The target was an SCP domain-containing protein from Volvocaceae.

Target sequence: MHQAAPLQWSASLAALAQGWAATLAARGCGAELEHSAPGELLYWETGDDTRCRYAVDSWYSEAVFYNFDTPSPFADNVMFGSNDVSHFTQLVWAASTQVGCGLQVAGPYSRRCMFVACRFAVPGNSRSDVAHLVNVLPKVGSRR

Starting minibinder sequence: QDEDQRRLFLFLFAIRFFYRYIDENDPEELRKFYFLIYLFFFGGDDPEEIEEFLRKLRSSSKKR

The predicted pose of the binder on its target:
């Protein structure tokens, strides 16, 4: 069946993401996660053991809320869905073939936090059913 | 750090490639997926952390 192109690392996207993570971190732990560009996923957490795996898990955990069995996935999952699935849809967006990420530790020794930014190109999450149908591919062995 | 970026990329790569083959609503399938991620990409993380991870525990965090 149809296969998406493999995801590739982009050093230029990573540099942009790193710069933005540093900018957010300079505003302090708990800063609002303002986007710098489309196609961007953001995350921060507090704690002594700030591990990057929780960012990706947090974004991917939305997959359980995504209905793959609708002809109108943008309408049903994004516009009128009960849960935000937009991080999941960007993670798997077929046309987004490049990614670069950065991360920045911030805060005082006793209250560290970490910001993570990932930039995708082309940006995903176009606001239409057609875009979601072709970019968030169905489970293998399922029907649309 | 470069190692952190490598781990992020490998996790993202694995999701992009494998999400179509995983039923995220089946805890056993999801556990196997995360187990493979931890063993091959994160350098020997304790497999028992996978169950804790799947129960969605965390300190204060936000995403956008």

No experiments stand behind the structures or binding outcomes described here; all are computed predictions.

## Round 1: L12->I

Predicted binding after L12->I was better than that of the starting design. In the binder's first helix, leucine had rested against target V56 and V99. Isoleucine kept V56 and exchanged V99 for L7, L91 and F120, suggesting that a side chain branched nearer the backbone fitted this hydrophobic patch better. This variant became the reference, the best design so far, on which later substitutions were made and judged.

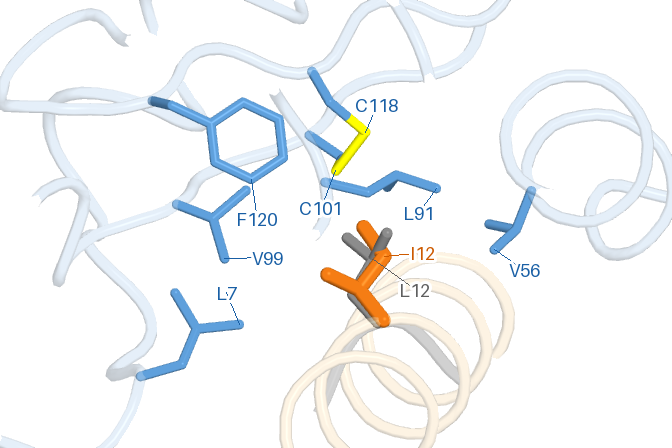
L12->I, with the old side chain in gray, the new one in orange and target residues including L7, V56, L91 and F120 in blue. In every panel, a dashed line is a polar contact in that particular model; a bond that most other predictions lack is treated as absent in the text.

## Round 2: E24->N

E24->N was worth a look, because it impaired predicted binding. Asparagine in this binder loop preserved the hydrogen bond to target Y60 but lost the salt bridge to target K139. A neutral amide cannot replace a charge pair, which probably explains the loss. The reference kept E24.

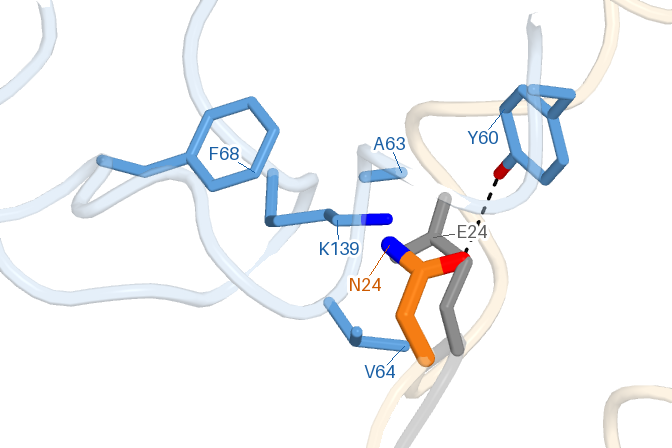
E24->N beside target Y60, A63, V64 and K139.

## Round 3: Q5->E/F11->Y/R16->K

After Q5->E/F11->Y/R16->K, modelled binding deteriorated, and the set was dropped. Binder E5 lost glutamine's hydrogen bond to the target C101 backbone, while Y11 added one to target D57. Binder K16 gave up arginine's bond to the target L91 backbone but reached those of P6 and A94. With gains and losses mixed, no single substitution could be blamed.

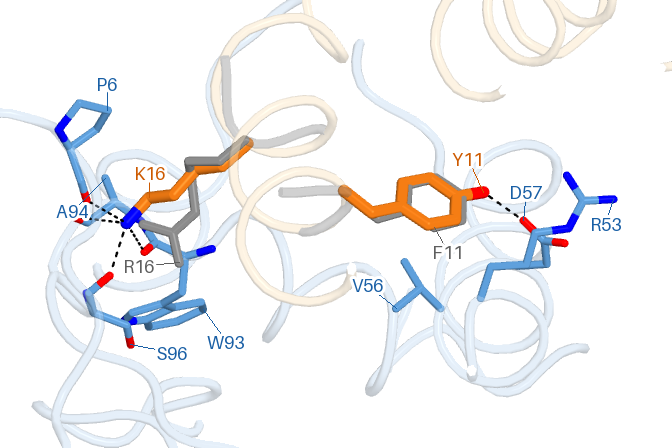
R16->K and F11->Y with target P6, R53, D57, W93, A94 and S96.

## Round 4: Q5->F/F11->K/F53->W

With Q5->F/F11->K/F53->W, computed binding was worse than that of the reference, which stayed unchanged. Binder F5 spread over target C101, G102 and L103 but could not hydrogen-bond. Binder K11 formed a salt bridge with target D57, as binder Y34 lost its bond to that residue, and position 53 moved from target R53 to Y54 and S58. The new contacts apparently did not repay those displaced.

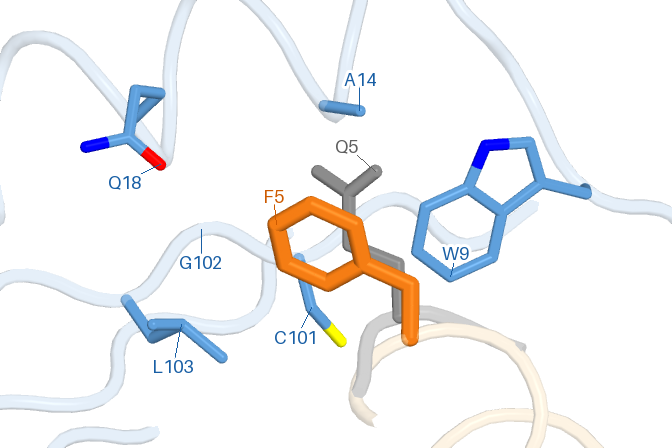
Q5->F against target W9, C101, G102 and L103.

## Round 5: L8->F/R16->D/L57->N

L8->F/R16->D/L57->N deserved attention, because it severely impaired predicted binding, and it was discarded. No reliable complex emerged, so only the old contacts offered clues. Phenylalanine may have crowded target C52 and C101, aspartate could not donate arginine's hydrogen bonds to the target backbone, and asparagine removed a hydrophobic side chain from beside target Y54.

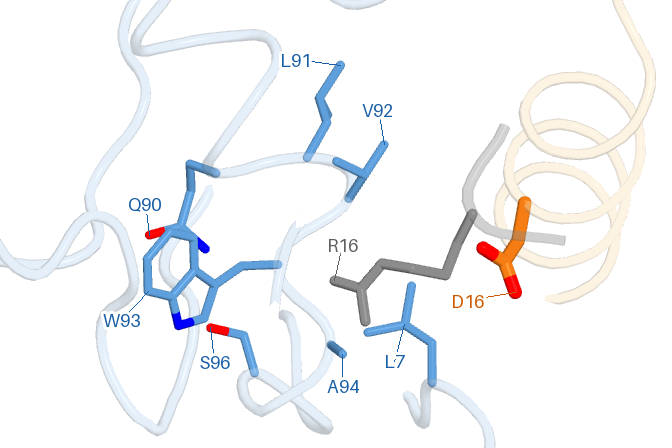
R16->D, laid onto the earlier pose, near target L91, V92, W93 and S96.

## Round 6: L57->K

Modelled binding of the target deteriorated after L57->K. Leucine in the binder's third helix had lain against target Y54 and D57; lysine made a salt bridge with D57 and touched Y60. However, the binder shifted, and its Y19 and R20 lost contact with target F68 and L137, respectively. The rearrangement may have cost more than the charge pair supplied, and L57 stayed.

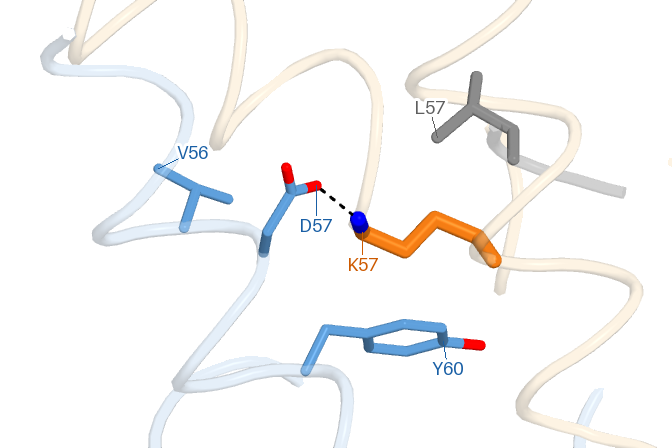
L57->K near target V56, D57 and Y60, with the old binder laid onto the new pose.

## Round 7: Q5->E/F11->Y/R64->K

Predicted binding after Q5->E/F11->Y/R64->K was on par with that of the reference, which was retained. Binder E5 again lacked the bond to target C101, while the terminal K64 met target V64 in a shifted pose. Since round 3 shared the first two substitutions, R16->K became the likelier cause of that earlier loss, although K64 could have been compensating here.

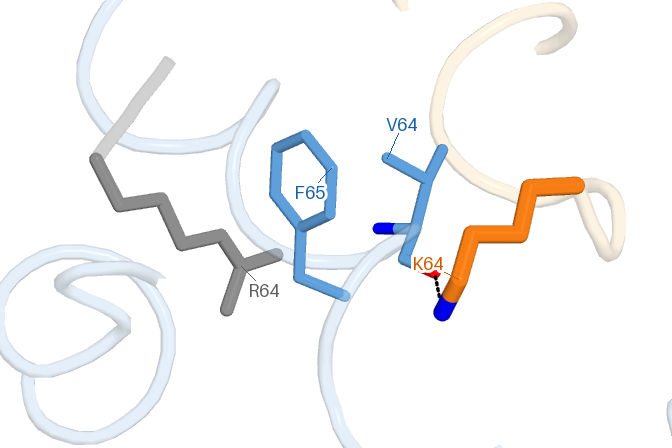
R64->K near target V64 and F65, with the old binder laid onto the new pose.

## Round 8: R16->Y/R20->D/E24->R

R16->Y/R20->D/E24->R was instructive, because it greatly weakened computed binding. The variant could not be placed with confidence and was rejected. It removed the arginines that had engaged the target around W93 and P138, and put a positive charge where glutamate had paired with target K139. Any of these changes could have contributed.

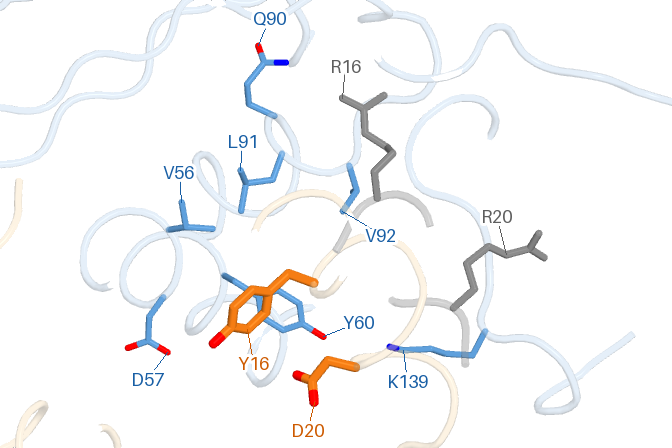
R16->Y and R20->D, laid onto the earlier pose, with target Y60, L91, V92 and K139.

## Round 9: Y34->F

After Y34->F, predicted binding declined. Tyrosine in the binder's second helix had hydrogen-bonded to target D57 and leaned on both D57 and Y60, whereas phenylalanine only grazed D57. The two residues differ by just a hydroxyl, so that group probably held the ring against the target as well as supplying a bond. Y34 was kept.

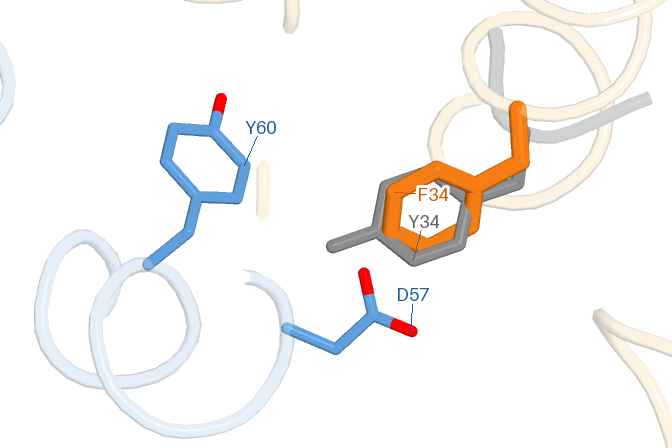
Y34->F beside target D57 and Y60.

## Round 10: F11->W/E24->K/E52->R

Modelled binding with F11->W/E24->K/E52->R was worse than that of the reference, and none was adopted. Binder W11 found no partners beyond target R53 and V56. Binder K24 lost the salt bridge to target K139, and binder R52 sat close to the like-charged target R51. Adding positive charge near basic target residues was a plausible cause.

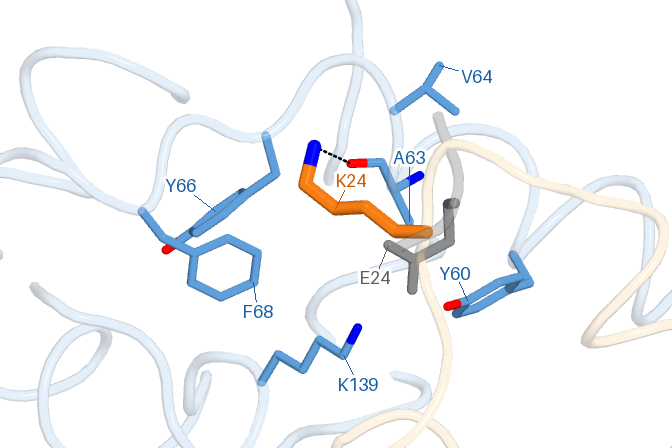
E24->K with target Y60, A63, F68 and K139.

## Round 11: F13->W/F53->Q/R64->K

F13->W/F53->Q/R64->K merited a look, because it reduced predicted binding. Binder W13 reached target A5, and K64 settled against target L33 and H35. Meanwhile, binder Q53 lost phenylalanine's contact with target R53, and binder Y34 lost its bond to target D57. These losses may have outweighed the gains, and the reference stood.

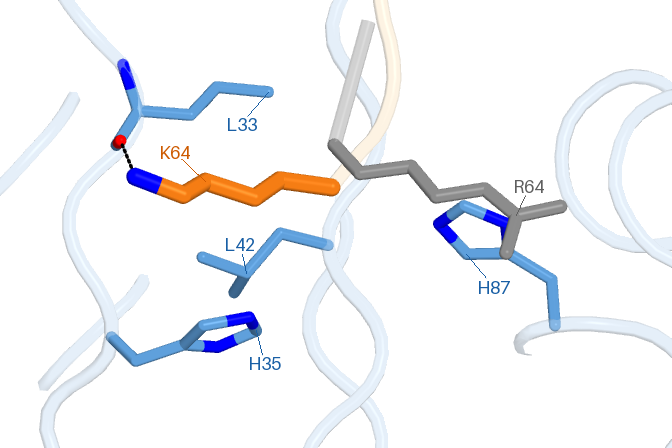
R64->K among target L33, H35, L42 and H87, with the old binder laid onto the new pose.

## Round 12: I12->Y/R20->M/E24->P

After I12->Y/R20->M/E24->P, computed binding deteriorated sharply, and the set was discarded. Without a trustworthy pose, the cause remained uncertain. Tyrosine may have been too large for the space between target L7, V56, L91 and F120. Methionine also removed a charge from the binder's first helix, while proline constrained the following loop and could not pair with target K139.

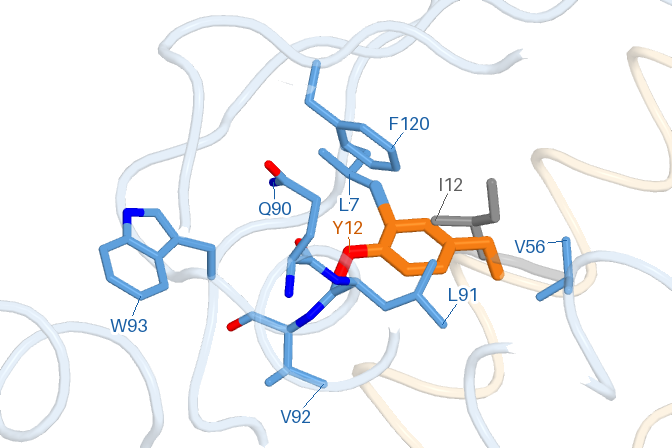
I12->Y among target L7, V56, L91 and F120.

## Round 13: D4->W/Y21->V/R64->T

Predicted binding after D4->W/Y21->V/R64->T fell below that of the reference, which was kept. Binder W4 added contacts with target C101 and G102, V21 still met target V140, and T64 remained marginal. Further along the first helix, binder L8 and I12 lost target V116 and F120, respectively, suggesting that the helix sat less snugly.

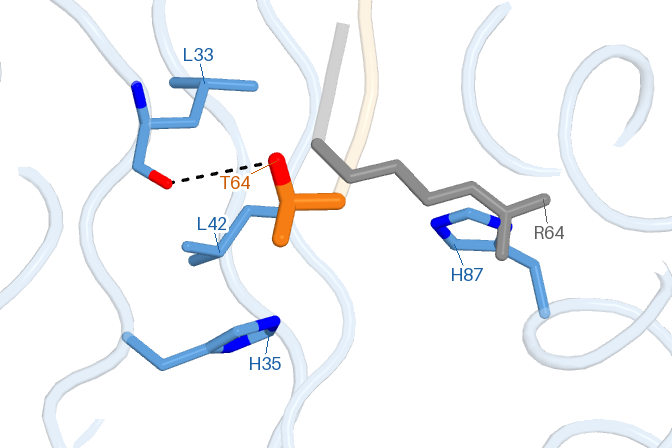
R64->T near target L33, L42 and H87, with the old binder laid onto the new pose.

## Round 14: I15->T

I15->T was worth examining, because it impaired modelled binding. Threonine still touched target Y60 from the binder's first helix, but binder Y34 no longer rested on that ring. A smaller, more polar side chain probably supported this hydrophobic cluster less well, so I15 remained.

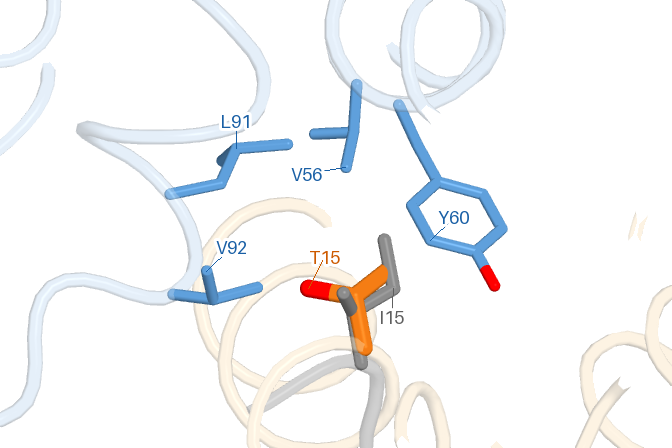
I15->T with target V56, Y60, L91 and V92.

## Round 15: F13->M/N25->I/R64->S

Following F13->M/N25->I/R64->S, predicted binding weakened, and the variant was set aside. Binder M13 contacted target L7, but I25 lost asparagine's contact with target V64, and S64 had no lasting partner. Binder F33 and Y34 also came away from target Y60. As in round 14, poorer packing around that ring may have mattered.

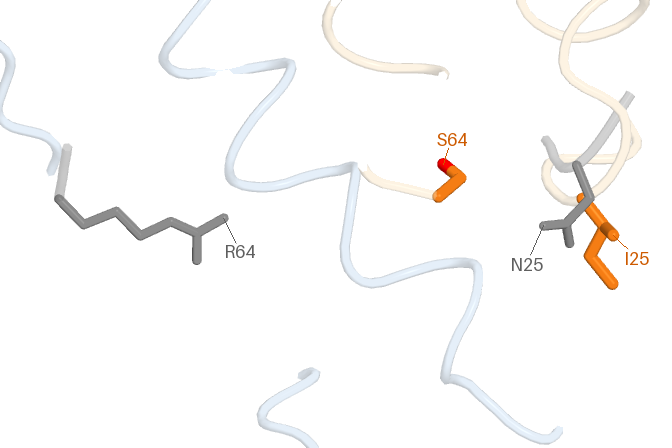
R64->S and N25->I, with the old binder laid onto the new pose and no target residue close enough to draw.

## Round 16: F11->M/F13->Y/E24->K

Computed binding after F11->M/F13->Y/E24->K was far worse than that of the reference, and nothing was carried forward. Binder M11 lost the ring's contact with target R53, while Y13 only brushed target L7. Binder K24 lost target Y60 and K139, and the backbones of binder Y19 and I22 also released K139. Round 10 had shown similar disruption around K139, so that alone did not explain the larger drop.

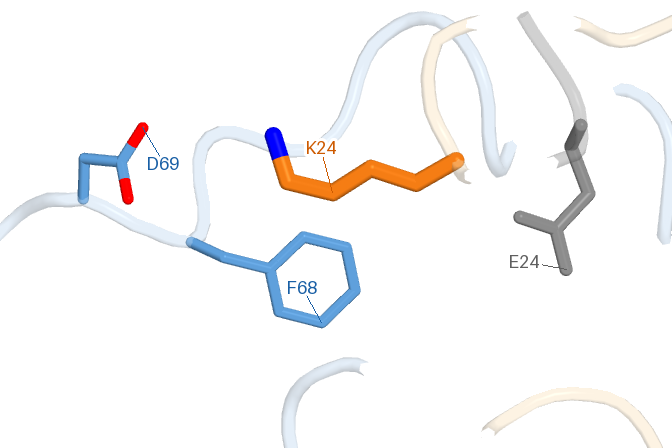
E24->K near target F68 and D69, with the old binder laid onto the new pose.

## Round 17: F13->Y/F41->D/K63->S

F13->Y/F41->D/K63->S was worth a look, because it improved predicted binding. Binder F13 had only skimmed target P6 and L7, whereas Y13 lay against A5 and P6. Neither binder D41 nor S63 held a persistent target contact. The pose shifted, bringing binder I15 onto target V56 and binder R16 onto target P6 and L7, while binder Y19 left target F68.

Closer packing along the target's N-terminal segment may have helped, but no substitution was tested alone, and F13->Y had also been part of round 16. All three entered the new reference.

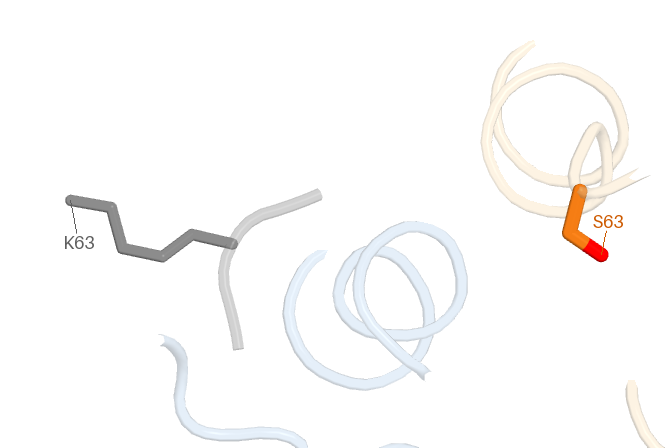
K63->S, with the old binder laid onto the new pose and no target residue close enough to draw.

## Round 18: Q1->M/R16->K/Y19->H

After Q1->M/R16->K/Y19->H, modelled binding deteriorated greatly, and the set was rejected. In an altered pose, binder M1 touched target W9 in place of a hydrogen bond to target Q18. Binder K16 lost the bonds to the target P6 and L91 backbones, and H19 lost target F88, L137 and V140. Neighbouring anchors seemed to have loosened together.

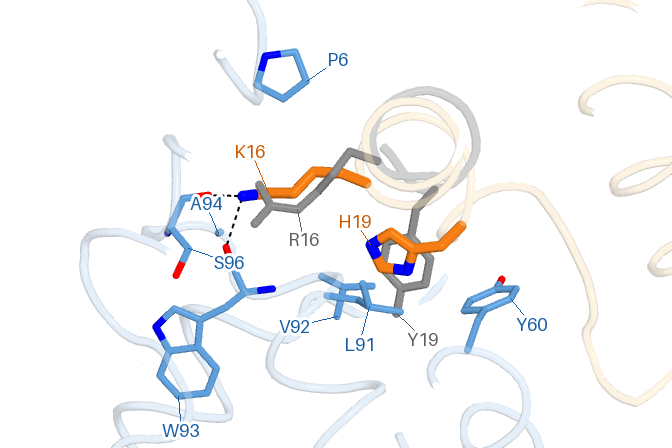
R16->K and Y19->H with target P6, Y60, L91, V92, W93 and S96.

## Round 19: Y19->H

With Y19->H alone, predicted binding was worse than that of the reference, so Y19 stayed. Histidine retained target F88 and V92, but traded packing against target Y60 for a hydrogen bond and no longer lay against L137 and P138. The smaller, more polar ring probably filled the site less well. The drop was milder than in round 18, implying that Q1->M, R16->K or both had added to that loss.

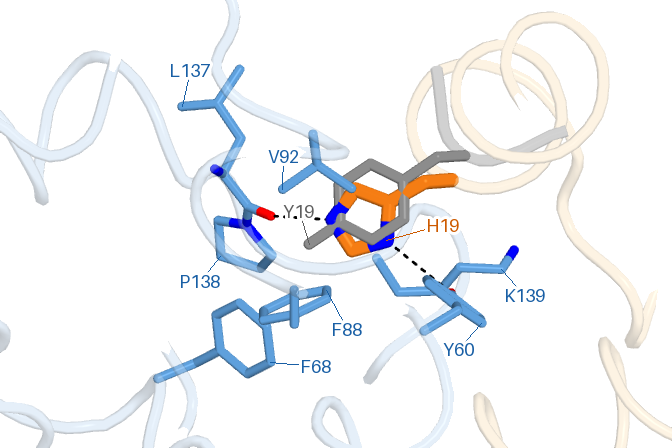
Y19->H among target Y60, F88, V92, L137, P138 and K139.

## The resulting design

The best design overall came from round 17. It carried L12->I/F13->Y/F41->D/K63->S and was predicted to bind better than the starting design, with a confidently modelled interface.

Final sequence: QDEDQRRLFLFIYAIRFFYRYIDENDPEELRKFYFLIYLFDFGGDDPEEIEEFLRKLRSSSKSR

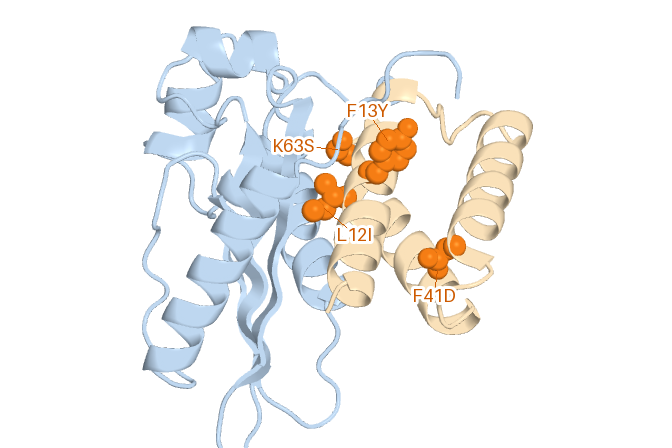
The whole final complex, with the target in pale blue, the binder in pale orange and side chains that differ from the start as orange spheres.

## What this target wants from a binder

The predictions favored an interface carried by the binder's first helix. Its L8, F9, F11, I12 and I15 covered a largely hydrophobic target surface, with isoleucine preferred over leucine at 12 and over threonine at 15. Binder R16 offered hydrogen-bond donors to the target backbone at P6, L91, W93 and S96, and every variant replacing it fared worse, though always alongside other substitutions. Binder position 19 favored tyrosine over histidine between target Y60, F88 and the L137 loop.

In the earlier pose, the predictions also favored an acid at binder position 24 for target K139, and a tyrosine at 34 for target D57. Neither contact persisted in the final pose, where the binder backbone hydrogen-bonded to K139 and the third helix covered target R53, D57 and Y60, with binder E49 pairing with target R51 and R53.

The predictions argued against shrinking the first helix's anchors or making its hydrophobic ones more polar. Less certainly, they disfavored bulky aromatics at binder positions 8 and 12, and positive charges near target K139 or R51. An added salt bridge or a larger ring generally brought no predicted benefit when established contacts were lost in exchange.